Substitution analysis of a minibinder against an HTH tetR-type domain-containing protein

The target was an HTH tetR-type domain-containing protein with the sequence: MPKLVLPTRAIQVINTAIDLFHHRGFHVVGIDRIVKECEIPKATFYNYFHSKERFVEICLIVQKERLKEKVVSIAEYDCNTNVVDKLKKLYFFHTDLEGLYYLLFKAIFETKLTYSKAYQVAIKYRTWLINEIYSQLIKLKNDATFQDAKLFLYMIEGAIIQHLSSGQADDRESHWNMISNCLF

The starting minibinder had the sequence: GLEERQEAILAEAERLTAAAKAFGKEYAPGNQERQEKTVEILNLIDQVDTLGDDFDNLNDDEKAALQDEQEEILATVREQFQAIQDEAAAE

Computed backbone of the complex, before any changes:
Amino acid sequence: MPKLVLPTRAIQVINTAIDLFHHRGFHVVGIDRIVKECEIPKATFYNYFHSKERFVEICLIVQKERLKEKVVSIAEYDCNTNVVDKLKKLYFFHTDLEGLYYLLFKAIFETKLTYSKAYQVAIKYRTWLINEIYSQLIKLKNDATFQDAKLFLYMIEGAIIQHLSSGQADDRESHWNMISNCLF
Amino acid sequence: GLEERQEAILAEAERLTAAAKAFGKEYAPGNQERQEKTVEILNLIDQVDTLGDDFDNLNDDEKAALQDEQEEILATVREQFQAIQDEAAAE
């Protein structure tokens, strides 16, 4: 599978920006702040990325590929783990507000109008994740459907919203127990 | 041109994704072989989308070569999808 190939310095700029976007949002963080944090000339930024719109898209592509690698690692390399435990790992991986998914989750709400190509990257990851969840569910129950997989993703996203809205200590273990009782 | 060809490739990938999911919804529950084939088809289509992430960074010769690869994968998808549809129709 070909992947977006970038110089090491461009990857460092992307990592800095992912952290800034994660904590502050896509609209608040401008190119001037990114280049200041990275200690590069503004011209160097435009030489790598061409525009802020393309840069935000590239950041989400990079994060999407990192997410896919981790999800595949959970699904395939942990061959001694049963399917329920794999789904639990996927749940906790995606509901972590300091984790890799939160950037794409935030993008769903922040990028549709201004950074539409980046928005499509986030949407394509959600579609891919639903398919991956489905591939696990069919190993667990012969009558699993894509709606079951969508429900699982909705519970992940609901847990993120609950955590953001409550400001309270994480109760994700209790939510996992409810999800597993409903789906399994 | 190359841009129009890419738009057509991605549109076909979207159409095949929707068709595979519709087939999976109606004909795959309770049938492990159909479920596994549906997943395999969706994984192949994802490779087409993933290759497309590189498109804007390529020169014209590289774009054409990428699109040849994307179209070969789509041809494989159409063949595999036709096969499972024919199998389901025979039942």
């Amino acid at each position: 599978m070909p992947k977006l190939v970038l110089p090491t310095r461009a990857i460092q700029v992307i990592n800095t920006a992912i952290d800034l976007f994660h904590h502050r949002g896509f609209h608040v963080v401008g190119i001037d702040r990114i280049v200041k944090e990275c200690e590069i000339p503004k011209a160097t930024f435009y030489n790598y990325f061409h525009s802020k719109e393309r840069f935000v898209e590239i950041c989400l592509i990079v994060q999407k590929e990192r997410l896919k690698e981790k999800v595949v690692s959970i699904a395939e390399y942990d061959c001694n783990t049963n399917v329920v435990d794999k789904l639990k790992k996927l749940y906790f991986f995606h509901t972590d507000l300091e984790g890799l998914y939160y950037l794409l989750f935030k993008a769903i709400f922040e990028t549709k109008l201004t950074y539409s190509k980046a928005y499509q990257v986030a949407i394509k990851y959600r579609t891919w994740l639903i398919n991956e969840i489905y591939s696990q569910l069919i190993k667990l129950k012969n009558d699993a459907t894509f709606q079951d997989a969508k429900l699982f993703l909705y519970m992940i996203e609901g847990a993120i919203i609950q955590h953001l809205s409550s400001g309270q200590a994480d109760d994700r273990e209790s939510h996992w127990n409810m999800i597993s009782n409903c789906l399994f | 041109g190359l841009e129009e060809r890419q738009e057509a490739i991605l549109a076909e990938a979207e159409r095949l994704t929707a068709a595979a999911k519709a087939f999976g919804k109606e004909y795959a529950p309770g049938n492990q072989e159909r479920q596994e084939k549906t997943v395999e088809i969706l994984n192949l289509i994802d490779q087409v989308d993933t290759l497309g992430d590189d498109f804007d960074n390529l020169n014209d010769d590289e774009k054409a070569a990428l699109q040849d690869e994307q179209e070969e994968i789509l041809a494989t998808v159409r063949e595999q999808f036709q096969a499972i549809q024919d199998e389901a129709a025979a039942e």

All structures and binding outcomes described here were computed predictions, not measurements.

(1) D49Q/D53E appeared to impair predicted binding severely relative to the starting design. Both positions lay on binder helix 2, where residue 49 only grazed target K124 before and after. E53, like D53, rested on target I61 and formed a salt bridge with K64, close to the like-charged E65. Binder N57 lost its hydrogen bond to target R54, possibly because the longer side chains shifted this end of the helix.

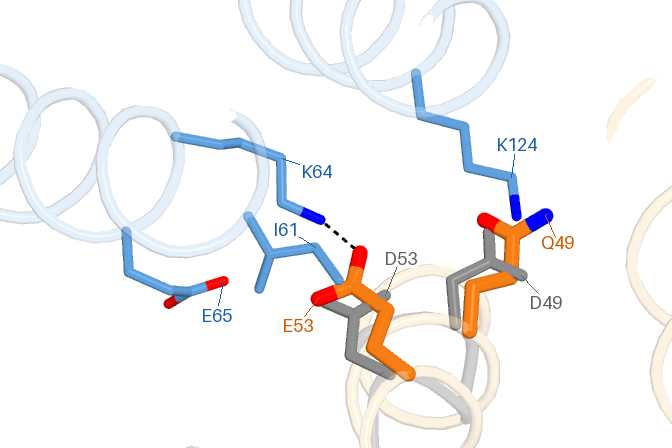
D49Q/D53E is shown with old side chains in gray, new ones in orange, and target I61, K64, E65 and K124 in blue. In every panel, a dashed line is a polar contact in that particular model; the description keeps to bonds found in a majority of the models.

(2) With D46E, predicted binding weakened. On binder helix 2, either acid formed a salt bridge with target K68 and lay against W128. The contacts therefore did not explain the decline, although the extra methylene of glutamate may have fitted this spacing less well.

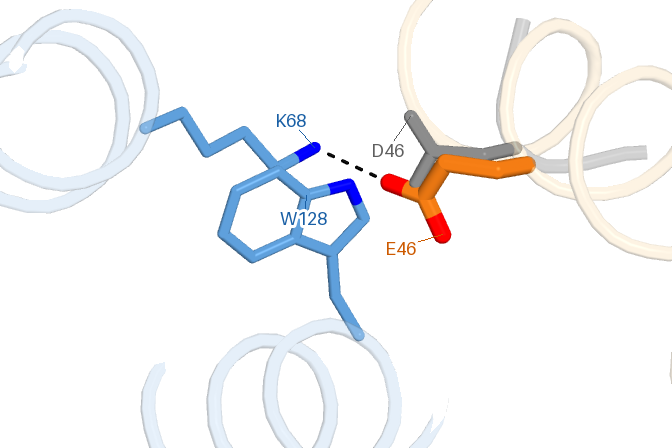
D46E is shown with target K68 and W128.

(3) Scoring Q35E/D54P suggested much poorer binding, and the binder could not be placed reliably. In the starting design, Q35 on helix 2 touched target I138 and hydrogen-bonded to the N142 backbone, while binder D54 brushed target P2, K3 and L4. Glutamate lacks the amide donor of glutamine, and proline tends to disrupt helices, so either substitution could have been responsible.

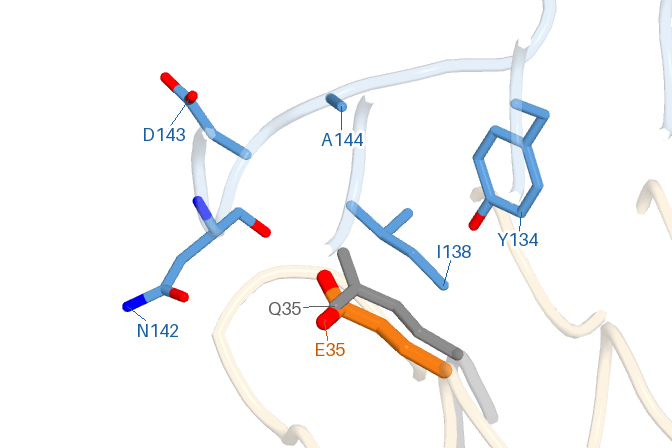
Q35E is shown with target Y134, I138, N142, D143 and A144.

(4) D53E/N57E appeared to impair modelled binding. On binder helix 2, E53 retained the contacts of aspartate with target I61, K64 and E65, while residue 57 exchanged its hydrogen bond to target R54 for a salt bridge. The new charge pair thus brought no net benefit. Both variants containing D53E fared poorly, hinting at a preference for the shorter acid, but it was never tested alone.

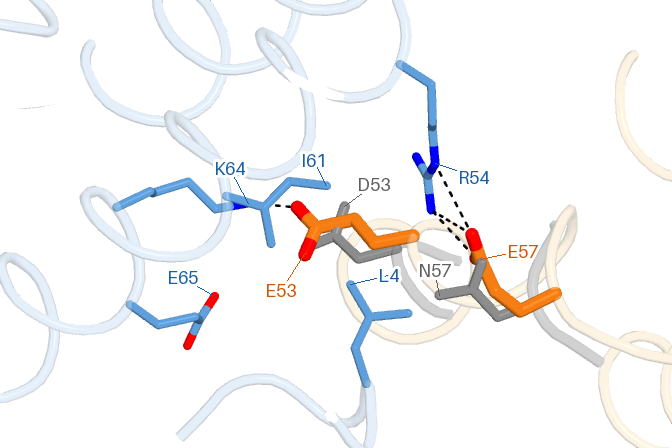
D53E/N57E is shown with target L4, R54, I61, K64 and E65.

(5) With D46V/L51V, predicted binding weakened sharply, and no dependable complex emerged. Binder D46 had paired with target K68 and leaned on W128, and binder L51 had contacted target P2. Valine cannot form a salt bridge, and its branched beta carbon is unfavorable in helices. Both the lost charge and the two added valines in helix 2 may have contributed.

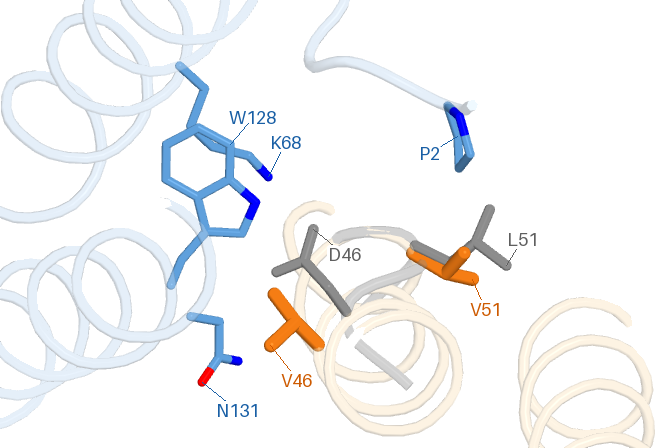
D46V/L51V is shown with target P2, K68, W128 and N131.

(6) Scoring Q35W/L51V suggested far poorer binding, with the position of the binder again uncertain. Tryptophan may have been too bulky where binder Q35 had met target I138 and the N142 backbone. Alternatively, the shorter valine, shared with variant 5, may have reached target P2 poorly. The effects could not be separated, and the starting design remained the current lead.

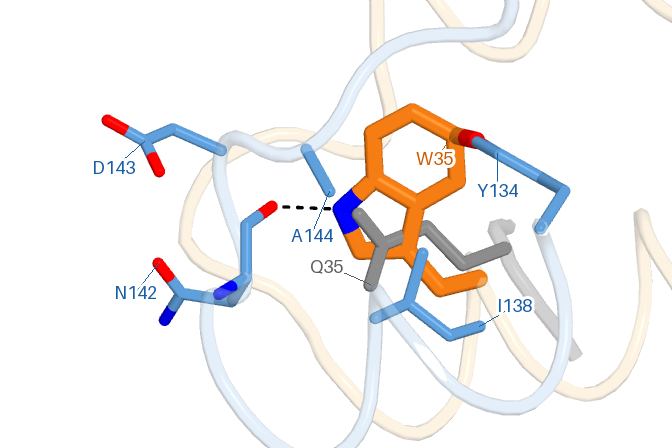
Q35W is shown with target Y134, I138, N142, D143 and A144.

(7) K25D appeared to improve predicted binding greatly. K25, on binder helix 1, had made no persistent contact, whereas D25 lay against target T145 and F146 and hydrogen-bonded to the F146 backbone. Binder loop residue P29 also gained a contact with target D143. The target passes from loop into helix at F146, and backbone amides exposed at such a junction are good partners for a short carboxylate, which plausibly explained the gain. This variant became the current lead.

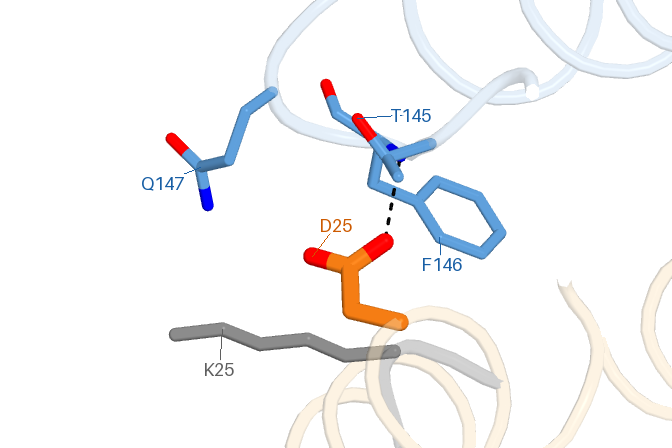
K25D is shown with target T145, F146 and Q147.

(8) With K21F/L42S, predicted binding improved. K21 on binder helix 1 had hydrogen-bonded to target N131 and touched F146; the phenylalanine spread across T127, I130, N131 and F146. On binder helix 2, serine kept the contact of L42 with target N131 but gave up F146. Binder N43 and the V39 backbone gained hydrogen bonds to target N131, and binder Q35 reached target Y134. The smaller residue may have made room for the ring, although neither substitution was isolated. Both were carried forward with K25D in the current lead.

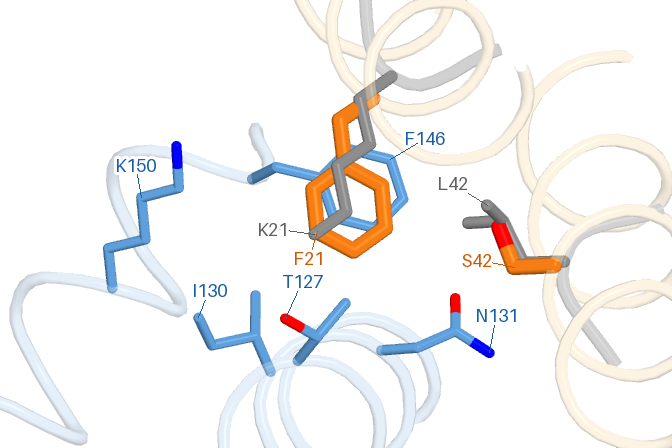
K21F/L42S is shown with target T127, I130, N131, F146 and K150.

(9) Scoring G30I/S42A suggested much poorer binding and yielded no reliable arrangement of the two chains. G30, in the binder loop between helices 1 and 2, had formed a backbone-to-backbone hydrogen bond with target N142. Glycine can adopt conformations that are strained for isoleucine, so the loop may have lost the necessary shape. The simultaneous removal of the serine hydroxyl beside target N131 could also have contributed.

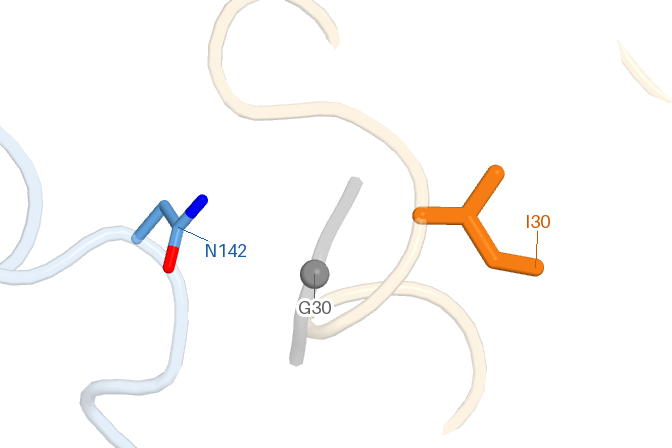
G30I is shown with target N142.

(10) L51F appeared to have essentially no effect on predicted binding. At this helix 2 position, leucine and phenylalanine both rested against target M1 and P2. The larger ring found no additional partner at the target's N terminus, and the current lead kept L51.

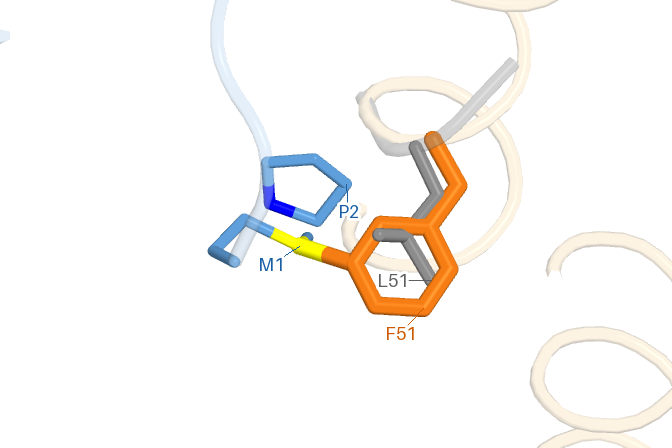
L51F is shown with target M1 and P2.

(11) With L10F/L51M, computed binding held steady. Residue 10 on binder helix 1 only skimmed target K124 in either form, while M51 kept target P2 but lost M1. Elsewhere, binder D25 gained a hydrogen bond to the target Q147 backbone, and binder F21 lost contact with target N131. Position 51 thus seemed to accept several sizeable hydrophobic side chains. Neither substitution was retained.

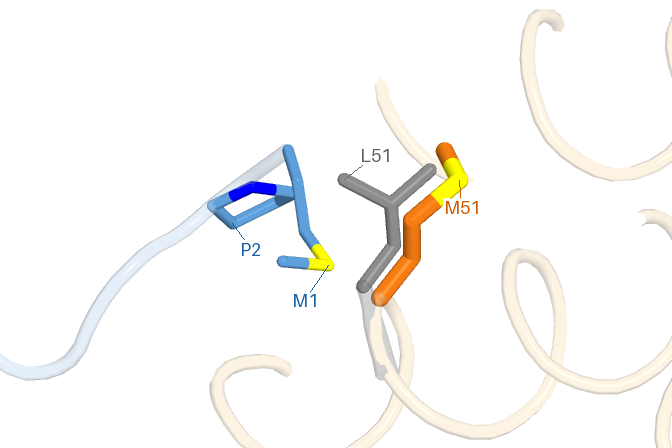
L51M is shown with target M1 and P2.

(12) Scoring T38I suggested unchanged binding. Threonine and isoleucine at this helix 2 position both contacted target F146, so the hydroxyl seemed dispensable. Binder D25 picked up target T145 and bonded to the backbone of Q147 in place of its side chain. Binder D56 met target R54, while binder F21 lost target N131. These shifts gave no net advantage, and T38 stayed.

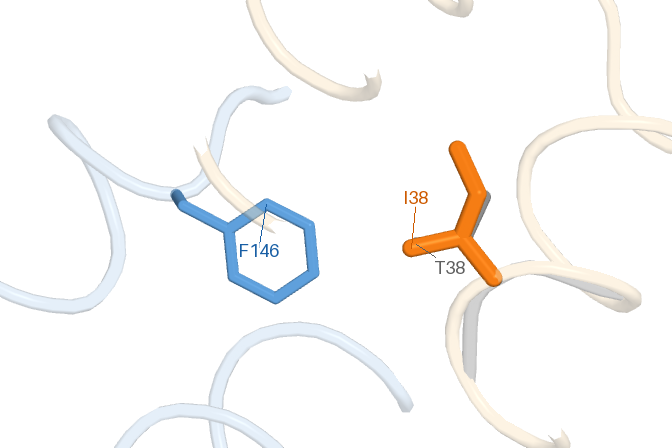
T38I is shown with target F146.

(13) F21Y/L51P appeared to impair modelled binding severely. Binder Y21 hydrogen-bonded to target N131 and reached K150 but left T127. Binder P51 lost target M1 and P2 and only grazed R54. Hydrogen bonds from binder D25 to target Q147 and from the binder V39 backbone to target N131 disappeared, as did the contact of binder Q35 with target Y134. Distortion of helix 2 by proline was a plausible cause, although the tyrosine hydroxyl could not be excluded.

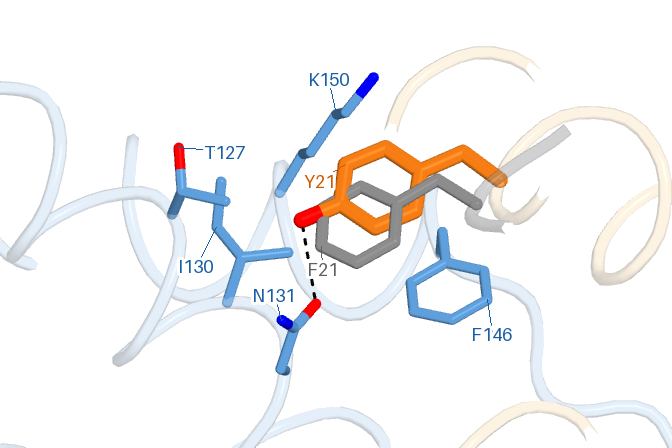
F21Y is shown with target T127, I130, N131, F146 and K150.

(14) With Q47R, predicted binding stayed level. Arginine on binder helix 2 lay against target M1 as glutamine had, and its charge found no salt-bridge partner. Binder F21 lost its contact with target N131, again at no evident cost. The current lead was unchanged.

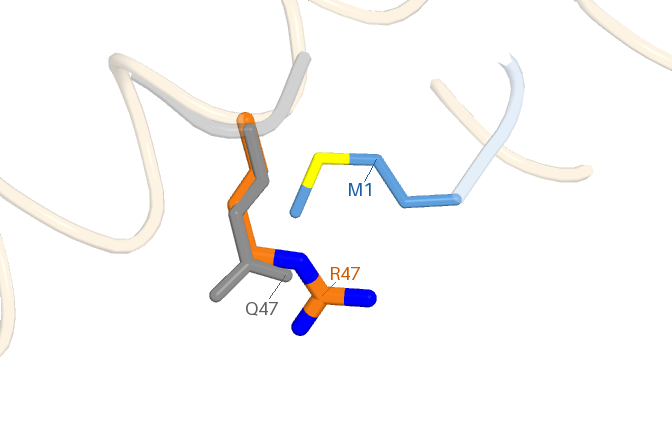
Q47R is shown with target M1.

(15) Scoring E69Q suggested that binding was about the same. Residue 69 lay on binder helix 3 and made no lasting target contact as either acid or amide, which probably explained why removing its charge mattered little. The substitution was not kept.

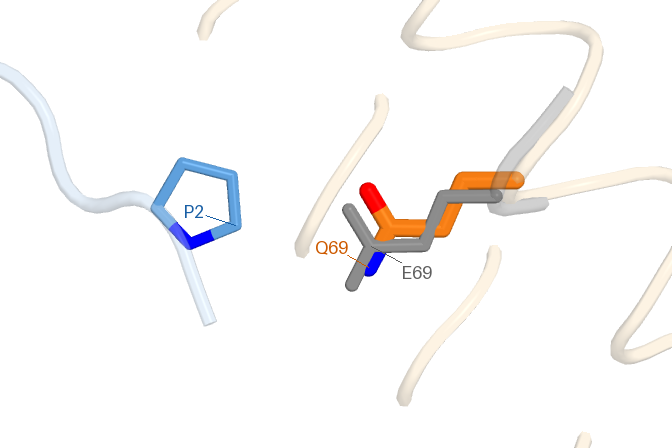
E69Q is shown with target P2.

(16) D49N/D54V appeared to have no appreciable effect on computed binding. On binder helix 2, N49 still touched target K124 but lost the salt bridge that D49 made in the current lead. Binder D54 had contacted target K3 and hydrogen-bonded to the L4 backbone, whereas valine lay across P2, K3 and L4. Broader packing may have offset the lost polar interactions, or these may have contributed little. Both aspartates were retained.

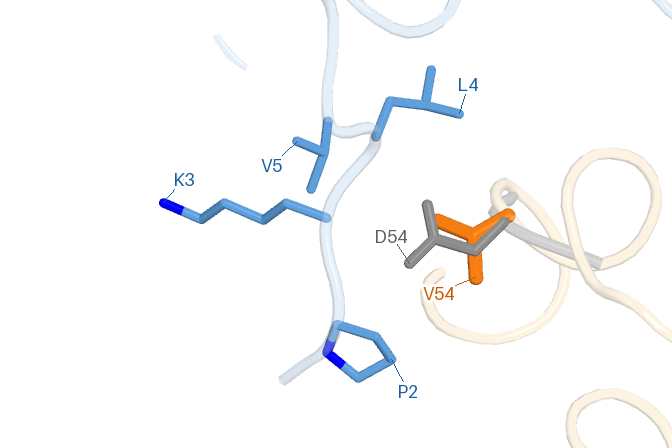
D54V is shown with target P2, K3, L4 and V5.

(17) With F21M/S42A, predicted binding held steady. Binder M21 kept target F146 but lost T127, I130 and N131, while binder A42 touched target N131 as serine had. Neither the aromatic ring nor the hydroxyl seemed essential in this combination. The tolerance of alanine here also made G30I the likelier cause of the loss in variant 9. The current lead kept F21 and S42.

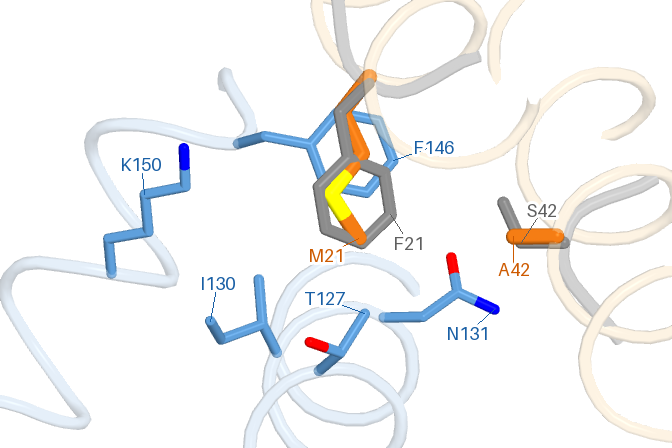
F21M/S42A is shown with target T127, I130, N131, F146 and K150.

(18) Scoring A20F/D25F suggested far poorer binding, and the complex could not be modelled with confidence. On binder helix 1, A20 had lightly brushed target F146, and D25 had hydrogen-bonded to the target F146 backbone and to Q147. A phenylalanine side chain can make neither bond, and two added rings may have crowded the site. The result was consistent with the value of D25 in variant 7, although A20F may have shared responsibility.

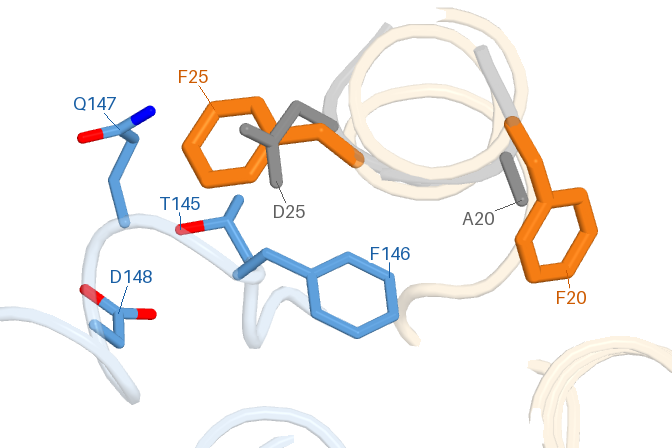
A20F/D25F is shown laid onto the earlier design's pose, with target T145, F146, Q147 and D148.

The best design overall was variant 8, which carried K21F/K25D/L42S, had a confidently modelled interface and was predicted to bind far better than the starting design. Its sequence was: GLEERQEAILAEAERLTAAAFAFGDEYAPGNQERQEKTVEISNLIDQVDTLGDDFDNLNDDEKAALQDEQEEILATVREQFQAIQDEAAAE

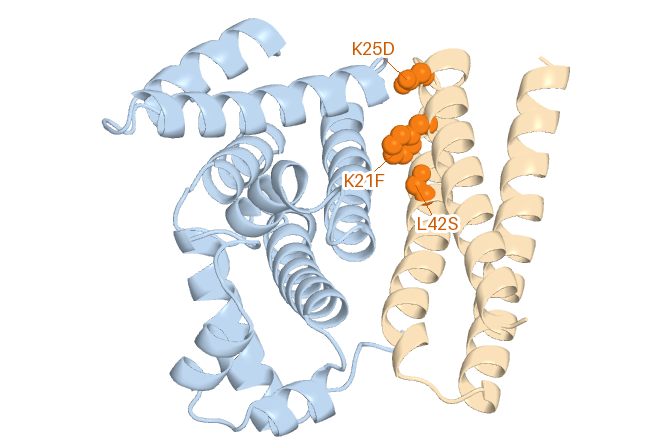
The final complex is shown with the target in pale blue, the binder in pale orange, and side chains differing from the start as orange spheres.

Taken together, the predictions favored a binder that engaged the region around target F146 from helix 1. Aspartate at binder position 25, hydrogen-bonded to the target backbone, gave the only gain attributable to a single substitution. A large hydrophobic residue at 21 paired with a small one at 42 was also favored, either as phenylalanine with serine or as methionine with alanine. Nearby, the preferred design kept G30 and Q35 against target N142, and V39 and N43 against target N131.

Further along helix 2, the predictions favored aspartate over glutamate at 46, opposite target K68, and less certainly at 53, opposite target K64, with binder N57 bonded to target R54. Leucine, phenylalanine or methionine served at 51 beside the target's N terminus, and binder positions 10, 38, 47, 49, 54 and 69 each tolerated a substitution without gain. Changes to avoid, all inferred from paired substitutions, included proline in helix 2, valine at 46 or 51, isoleucine at 30, glutamate or tryptophan at 35, phenylalanine at 20 and 25, and glutamine at 49 combined with glutamate at 53.